# Tuning a minibinder against a hemerythrin-like protein

The starting design is a 68-residue helical minibinder that lays its third helix against a hemerythrin-like domain-containing protein from Nitrosomonadales.

Target: MRLQWSDSLSIGNAQMDSDHRNLLGIMSTVEHALRSGNGQILSQTFQRLVDGVGIHFANEERLAKTIDLPFDNHRKMNLYLQQELEHMRIELDAKNGVWSDGAIEHFSHCLKNWMAAHIGRDERLLKPALTAQPYDLKP

Starting binder: MTIEEIFEEELKKLEKLKPKMSKDKFSKNKKELNSIYEKFKKFEDEFSEMLFSFRAARFMFKVYRAVD

Folding the sequences together gives this model.
């Protein structure tokens, strides 16, 4: 998966698709900042990622509540992921943006895998409700 | 990818860094990576691979920081 939106990534919900598109854009800017070696830009763009993930997780919870989906386990996983993102921010700041090619490729691979798995998680969460009430859930 | 396959890929990356660290540091890092893997292997959650992948990524960035 590239860090680039395509229509094949749609899961049939406008808010989730919009959030996923936004996150892909932010992750792409984080990757670019990491490759450029600019530590200030890396720190700024990673903070945007942290903030964007928080907004998206709030939107997930709001949607789940609207369609009466159980969310407790998903919320616990979201909290864990937010904590790991904050720890990752600290690790990335440690070298002021100067990382080896191996570390850069490792991080890029992890972002791509994370995003692909996350979109699949949202699709699986929402799909039963969307098929039950398609016009009430479509944007 | 299975969690086992992800672990083996991360372990290979760590082993490539072995010449850049002391024998004791390599042993400690390998032990820590294995401990993380075993913690997540016990989860029966369908997304345990994603969680492990992210946690392992953070661990490996700490290792990369230490070697240069």
């Amino acid at each position: 998966m590239r860090l680039q939106w395509s229509d094949s990534l749609s899961i049939g919900n406008a808010q989730m698709d919009s959030d996923h598109r936004n996150l892909l854009g932010i992750m792409s800017t984080v990757e670019h900042a990491l490759r450029s070696g600019n530590g200030q830009i890396l720190s700024q763009t990673f903070q945007r990622l942290v903030d964007g993930v928080g907004i998206h997780f709030a939107n997930e919870e709001r949607l789940a509540k609207t369609i009466d989906l159980p969310f407790d386990n998903h919320r616990k996983m979201n909290l864990y992921l937010q904590q790991e993102l904050e720890h990752m921010r600290i690790e990335l700041d440690a070298k002021n943006g100067v990382w080896s090619d191996g570390a850069i490729e490792h991080f890029s691979h992890c972002l791509k895998n994370w995003m692909a798995a996350h979109i699949g998680r949202d699709e699986r969460l929402l799909k039963p409700a969307l098929t039950a009430q398609p016009y009430d859930l479509k944007p | 990818m299975t969690i086992e396959e992800i672990f083996e890929e991360e372990l290979k990356k760590l082993e490539k860094l072995k010449p850049k660290m002391s024998k004791d540091k390599f042993s400690k890092n390998k032990k820590e990576l294995n401990s993380i893997y075993e913690k997540f292997k016990k989860f029966e959650d369908e997304f345990s691979e994603m969680l492990f992948s992210f946690r392992a990524a953070r661990f490996m960035f700490k290792v990369y920081r230490a070697v240069d």

Along helix 3, binder residues F47, M50, L51 and F54 cover a largely hydrophobic surface that includes the target's M77, L81, L85 and W114. Farther along, binder F61 meets target L92 and W99. The binder's E46, R58 and R65 form salt bridges with target R124, E84 and E91, respectively, while K13 reaches from helix 1 to target H106.

All structures and outcomes here are computed predictions, assessed at the interface, rather than measurements. Each trial mutates the template, meaning the best binder so far.

## The middle and start of helix 3

Trial 1. Binder F54 rests against target E84, L85 and W114. What happens when F54L replaces its ring with a smaller aliphatic side chain?

Result: Predicted affinity rises, and F54L enters the template. Leucine keeps the same neighbors, so it may simply fit among them more comfortably. The gain comes despite the loss of binder R65's salt bridge to target E91.

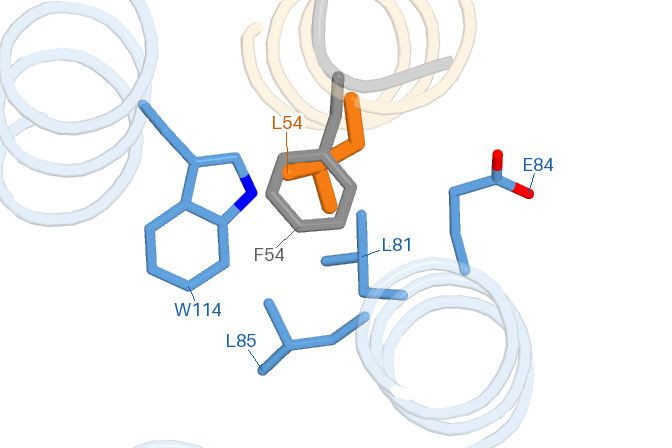
F54L beside target L81, E84, L85 and W114, with the old side chain gray, the new one orange and target residues blue. Throughout, dashed lines are the polar contacts of just the one model drawn; the text follows the consensus of the predictions, so the two can differ.

Trial 2. Binder F47 now touches target M77, Y80 and L81, and L54 touches E84, L85 and W114. How does F47V+L54I fare?

Result: The variant is predicted to bind far more weakly. V47 reaches only target M77, and I54 loses L85. Both side chains branch near the backbone and probably cover the surface less well, though their effects cannot be separated.

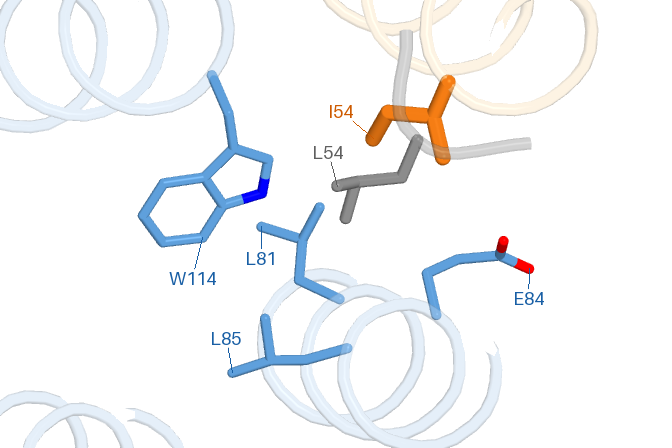
L54I with target L81, E84, L85 and W114.

Trial 3. The methyl group of binder A57 sits on target C110. What does removing it with A57G do?

Result: Computed binding goes down. Glycine makes a backbone hydrogen bond to target H106 but gives up the C110 contact. Lost packing and glycine's poor helix propensity are both plausible causes.

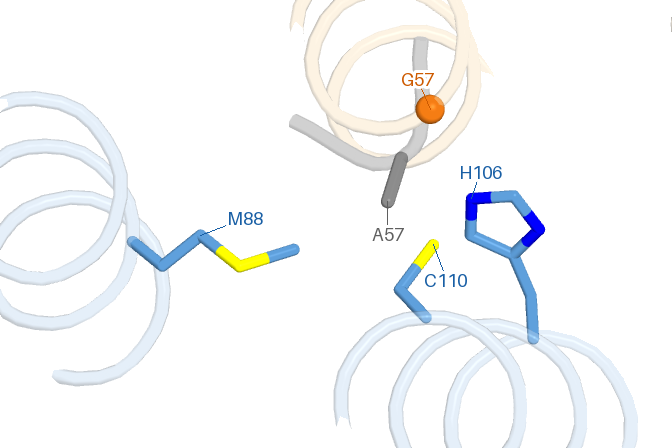
A57G near target M88, H106 and C110.

Trial 4. Binder L51 lies against target L81 and E84. Does moving its branch point with L51I matter?

Result: Predicted affinity falls sharply. The variant cannot be placed reliably on the target, so there are no trustworthy contacts to explain the drop.

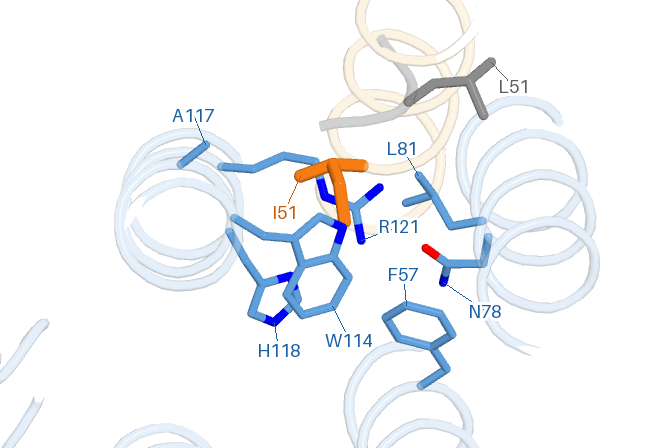
L51I, laid onto the template's pose, with target F57, N78, L81, W114, A117, H118 and R121.

Trial 5. Binder M50 nestles among target L81, W114, A117, H118 and R121, while L51 meets L81 and E84. What follows from M50Y+L51I?

Result: The pair comes out behind in the prediction. Y50 keeps methionine's neighbors and adds a hydrogen bond to target H118, while I51 shifts to target M77 and Y80. Binder F47 loses target Y80 and L81, so the rearranged packing may cost more than the new bond supplies.

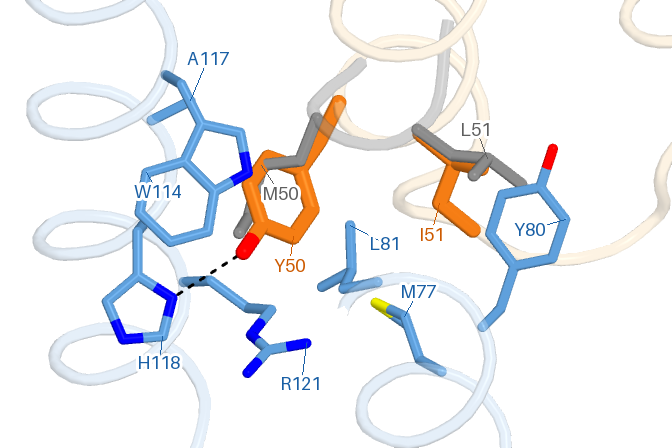
M50Y+L51I among target M77, Y80, L81, W114, A117, H118 and R121.

Trial 6. The ring of binder F47 contacts target M77, Y80 and L81. What if F47Y adds a hydroxyl?

Result: This mutation is expected to reduce affinity greatly, and no dependable binding arrangement emerges. The hydroxyl may be hard to accommodate, but that remains a guess.

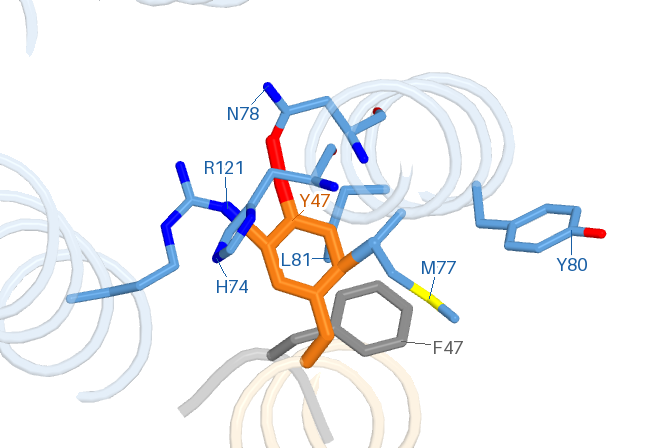
F47Y with target H74, M77, N78, Y80, L81 and R121.

Trial 7. Binder L54 sits among target E84, L85 and W114. How does the longer, unbranched side chain of L54M compare?

Result: It is predicted to bind more weakly. Methionine trades target L85 for L81, as well as being more flexible. Isoleucine also lost L85, suggesting that leucine's shape suits this spot by reaching that residue without a ring's bulk.

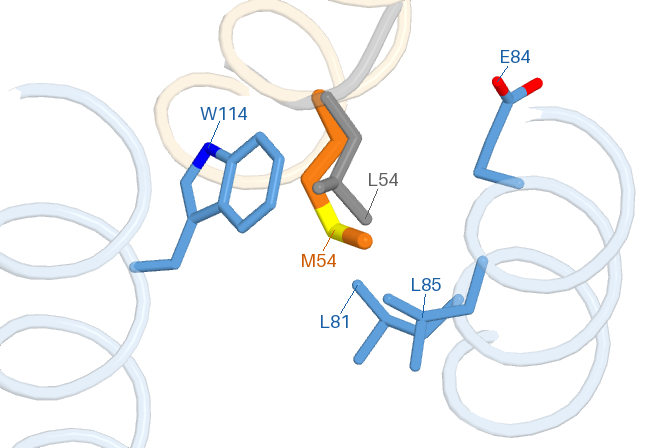
L54M beside target L81, E84, L85 and W114.

Trial 8. Binder M50 touches target L81, W114, A117, H118 and R121. What comes of placing a negative charge there with M50E?

Result: Computed binding goes up, and the template takes on M50E. Glutamate retains those contacts, hydrogen-bonds to target W114 and H118, and forms a salt bridge with R121. In this template, these polar partners apparently repay the cost of taking a carboxylate out of water.

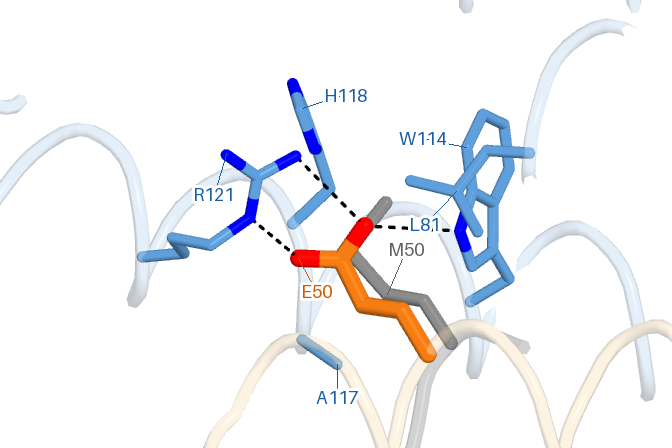
M50E among target L81, W114, A117, H118 and R121.

## Helix 1 and the N-terminus

Trial 9. Binder K13 leans on target H106 and hydrogen-bonds to it. What does the charge reversal K13E do?

Result: The variant is predicted to bind more tightly and becomes the template. E13 still touches target H106, but the hydrogen bond now comes from binder E10. The benefit may be indirect, with the histidine finding a better partner once the lysine is gone.

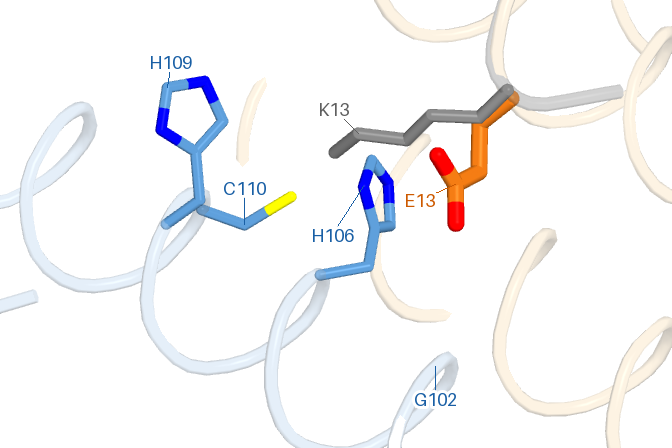
K13E near target G102, H106, H109 and C110.

Trial 10. Binder M1, at the chain's tip, only grazes target N113. Does M1S make a difference?

Result: Predicted affinity is essentially unchanged, and the template keeps M1. Serine makes no lasting contact with the target, consistent with a peripheral position.

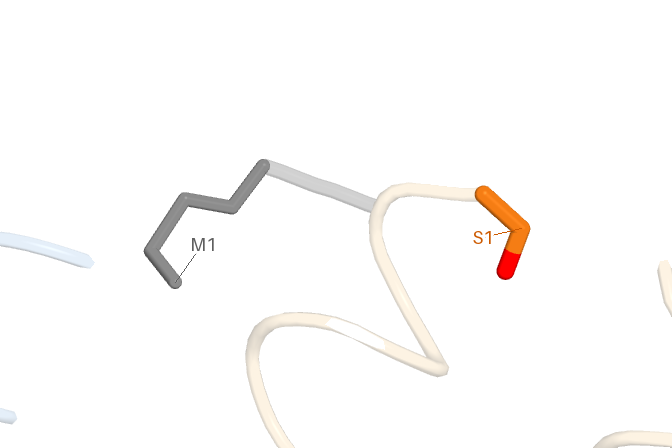
M1S, with the old binder laid onto the new pose and no target residue close enough to draw.

## Along the length of helix 3

Trial 11. Binder E50 bonds to target W114, H118 and R121, while L54 contacts L81, E84, L85, M88 and W114. What happens when E50D+L54V shortens both?

Result: Computed binding drops steeply, and the binder's placement becomes uncertain. The shorter side chains may fall short of their partners, and both favor helices less, but neither can be blamed individually.

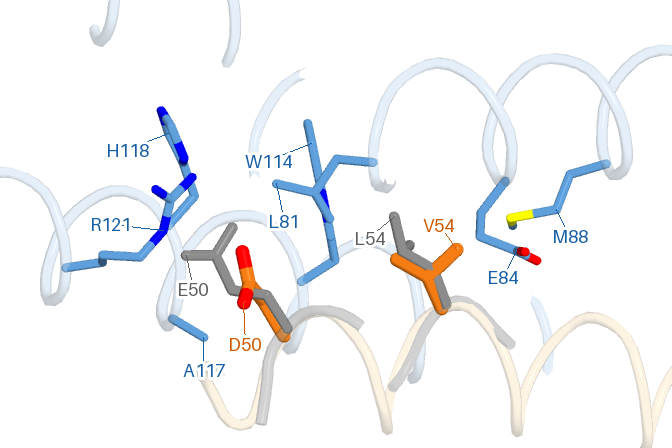
E50D+L54V with target L81, E84, M88, W114, A117, H118 and R121.

Trial 12. Binder E46 touches target R121 and pairs with R124, while binder F61 lies against target E91, L92, W99 and F107. How does E46D+F61L fare?

Result: It comes out ahead in the prediction, and both mutations join the template. Each new residue keeps its predecessor's partners, and binder K62 gains contact with target E91. Smaller side chains may settle in more easily, but the contacts do not reveal which mutation helps.

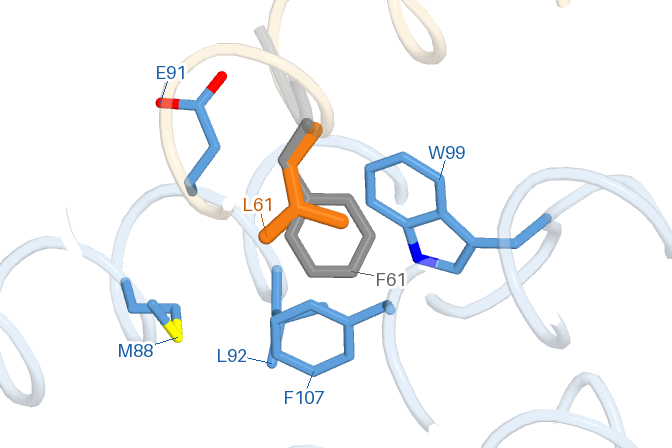
F61L among target M88, E91, L92, W99 and F107.

Trial 13. Binder L51 now contacts target Y80, L81 and E84. What does L51I do in this template?

Result: Computed binding holds about level, and L51 stays. Isoleucine keeps target Y80 and L81 but loses E84. The contrast with trial 4 suggests that this mutation's cost depends on the surrounding sequence.

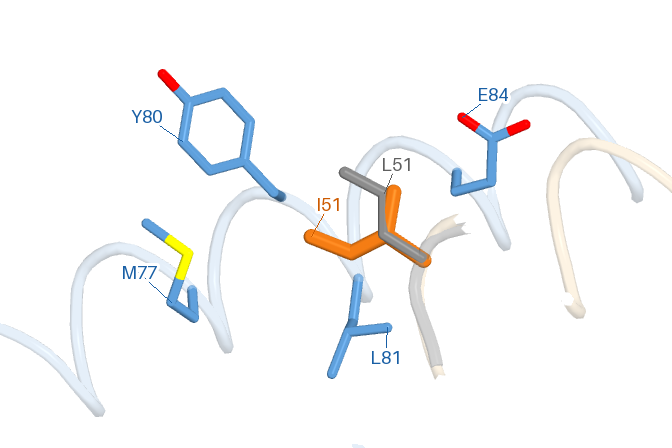
L51I beside target M77, Y80, L81 and E84.

Trial 14. With binder L51 still against target Y80, L81 and E84, what is the effect of the polar mutation L51Q?

Result: The prediction is roughly a tie, so the template stands. Glutamine touches target M77 and Y80. Binder D46 and R55 lose their salt bridges to target R124 and E84, perhaps offset by new packing from binder F47, L54 and L61.

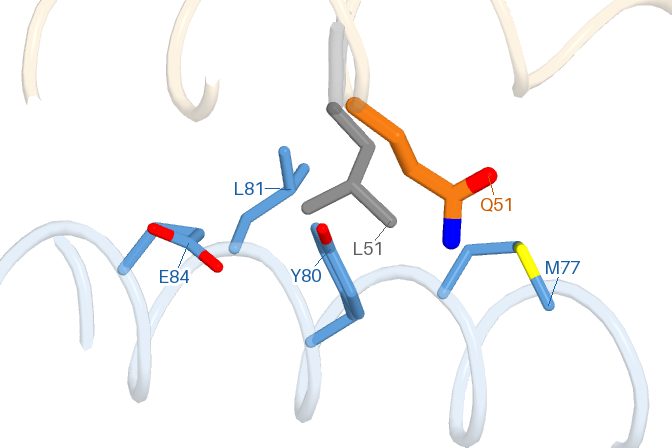
L51Q beside target M77, Y80, L81 and E84.

Trial 15. Binder K62 rests on target E91. Does neutralizing it with K62Q matter?

Result: Predicted affinity scarcely moves, and K62 is retained. Glutamine keeps the contact and adds a hydrogen bond to target E91, so a positive charge seems unnecessary here.

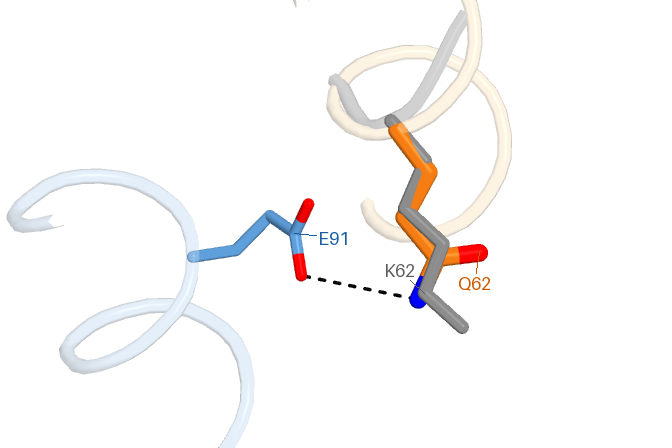
K62Q next to target E91.

Trial 16. Binder E50 touches target L81, hydrogen-bonds to W114 and H118, and pairs with R121. What happens when E50M restores methionine?

Result: The variant is predicted to bind about as tightly, and the template keeps E50. Methionine loses the salt bridge and the hydrogen bond to target H118, but touches A117 and makes a backbone hydrogen bond with W114. Packing may compensate here, which would make glutamate's earlier advantage dependent on context.

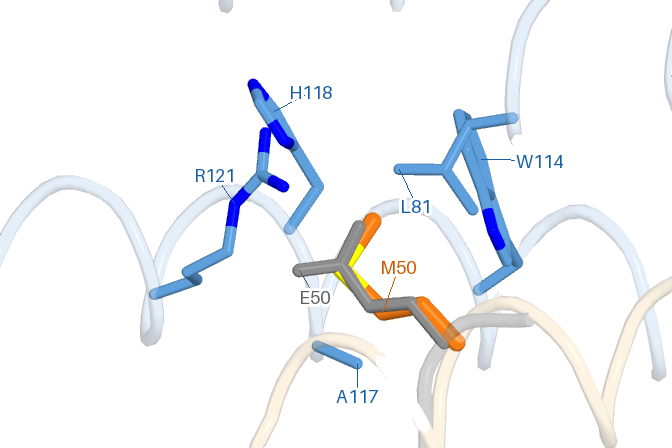
E50M among target L81, W114, A117, H118 and R121.

## The whole interface

The best design is the template from trial 12, K13E+E46D+M50E+F54L+F61L. It is predicted to bind far more tightly than the starting design, with a confidently modelled interface.

Final binder: MTIEEIFEEELKELEKLKPKMSKDKFSKNKKELNSIYEKFKKFEDDFSEELFSLRAARFMLKVYRAVD

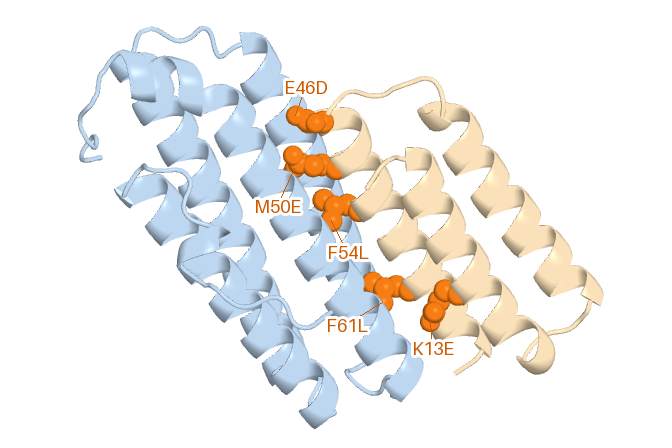
The final complex, with the target pale blue, the binder pale orange and side chains that differ from the start shown as orange spheres.

Against this target, the predictions favor a helix with a closely fitted hydrophobic face. On the binder, that means phenylalanine at 47 against target M77, leucine at 54 against L85 and W114, and alanine at 57 against C110. Leucine at 61 suits target L92, W99 and F107, at least when accompanied by binder D46.

Around that face they favor complementary polar groups: binder D46 for target R124, binder R55 and R58 for target E84, binder R65 for target E91, and an acidic helix 1 beside target H106 and H109. Binder position 50 accepts glutamate or methionine in the final setting, where positions 1, 51 and 62 also tolerate the substitutions tried, although isoleucine at 51 fares badly in an earlier template.

The predictions disfavor tyrosine at binder position 47, methionine at 54 and glycine at 57, along with the pairs F47V+L54I, M50Y+L51I and E50D+L54V, all of which alter the reach or shape of central side chains.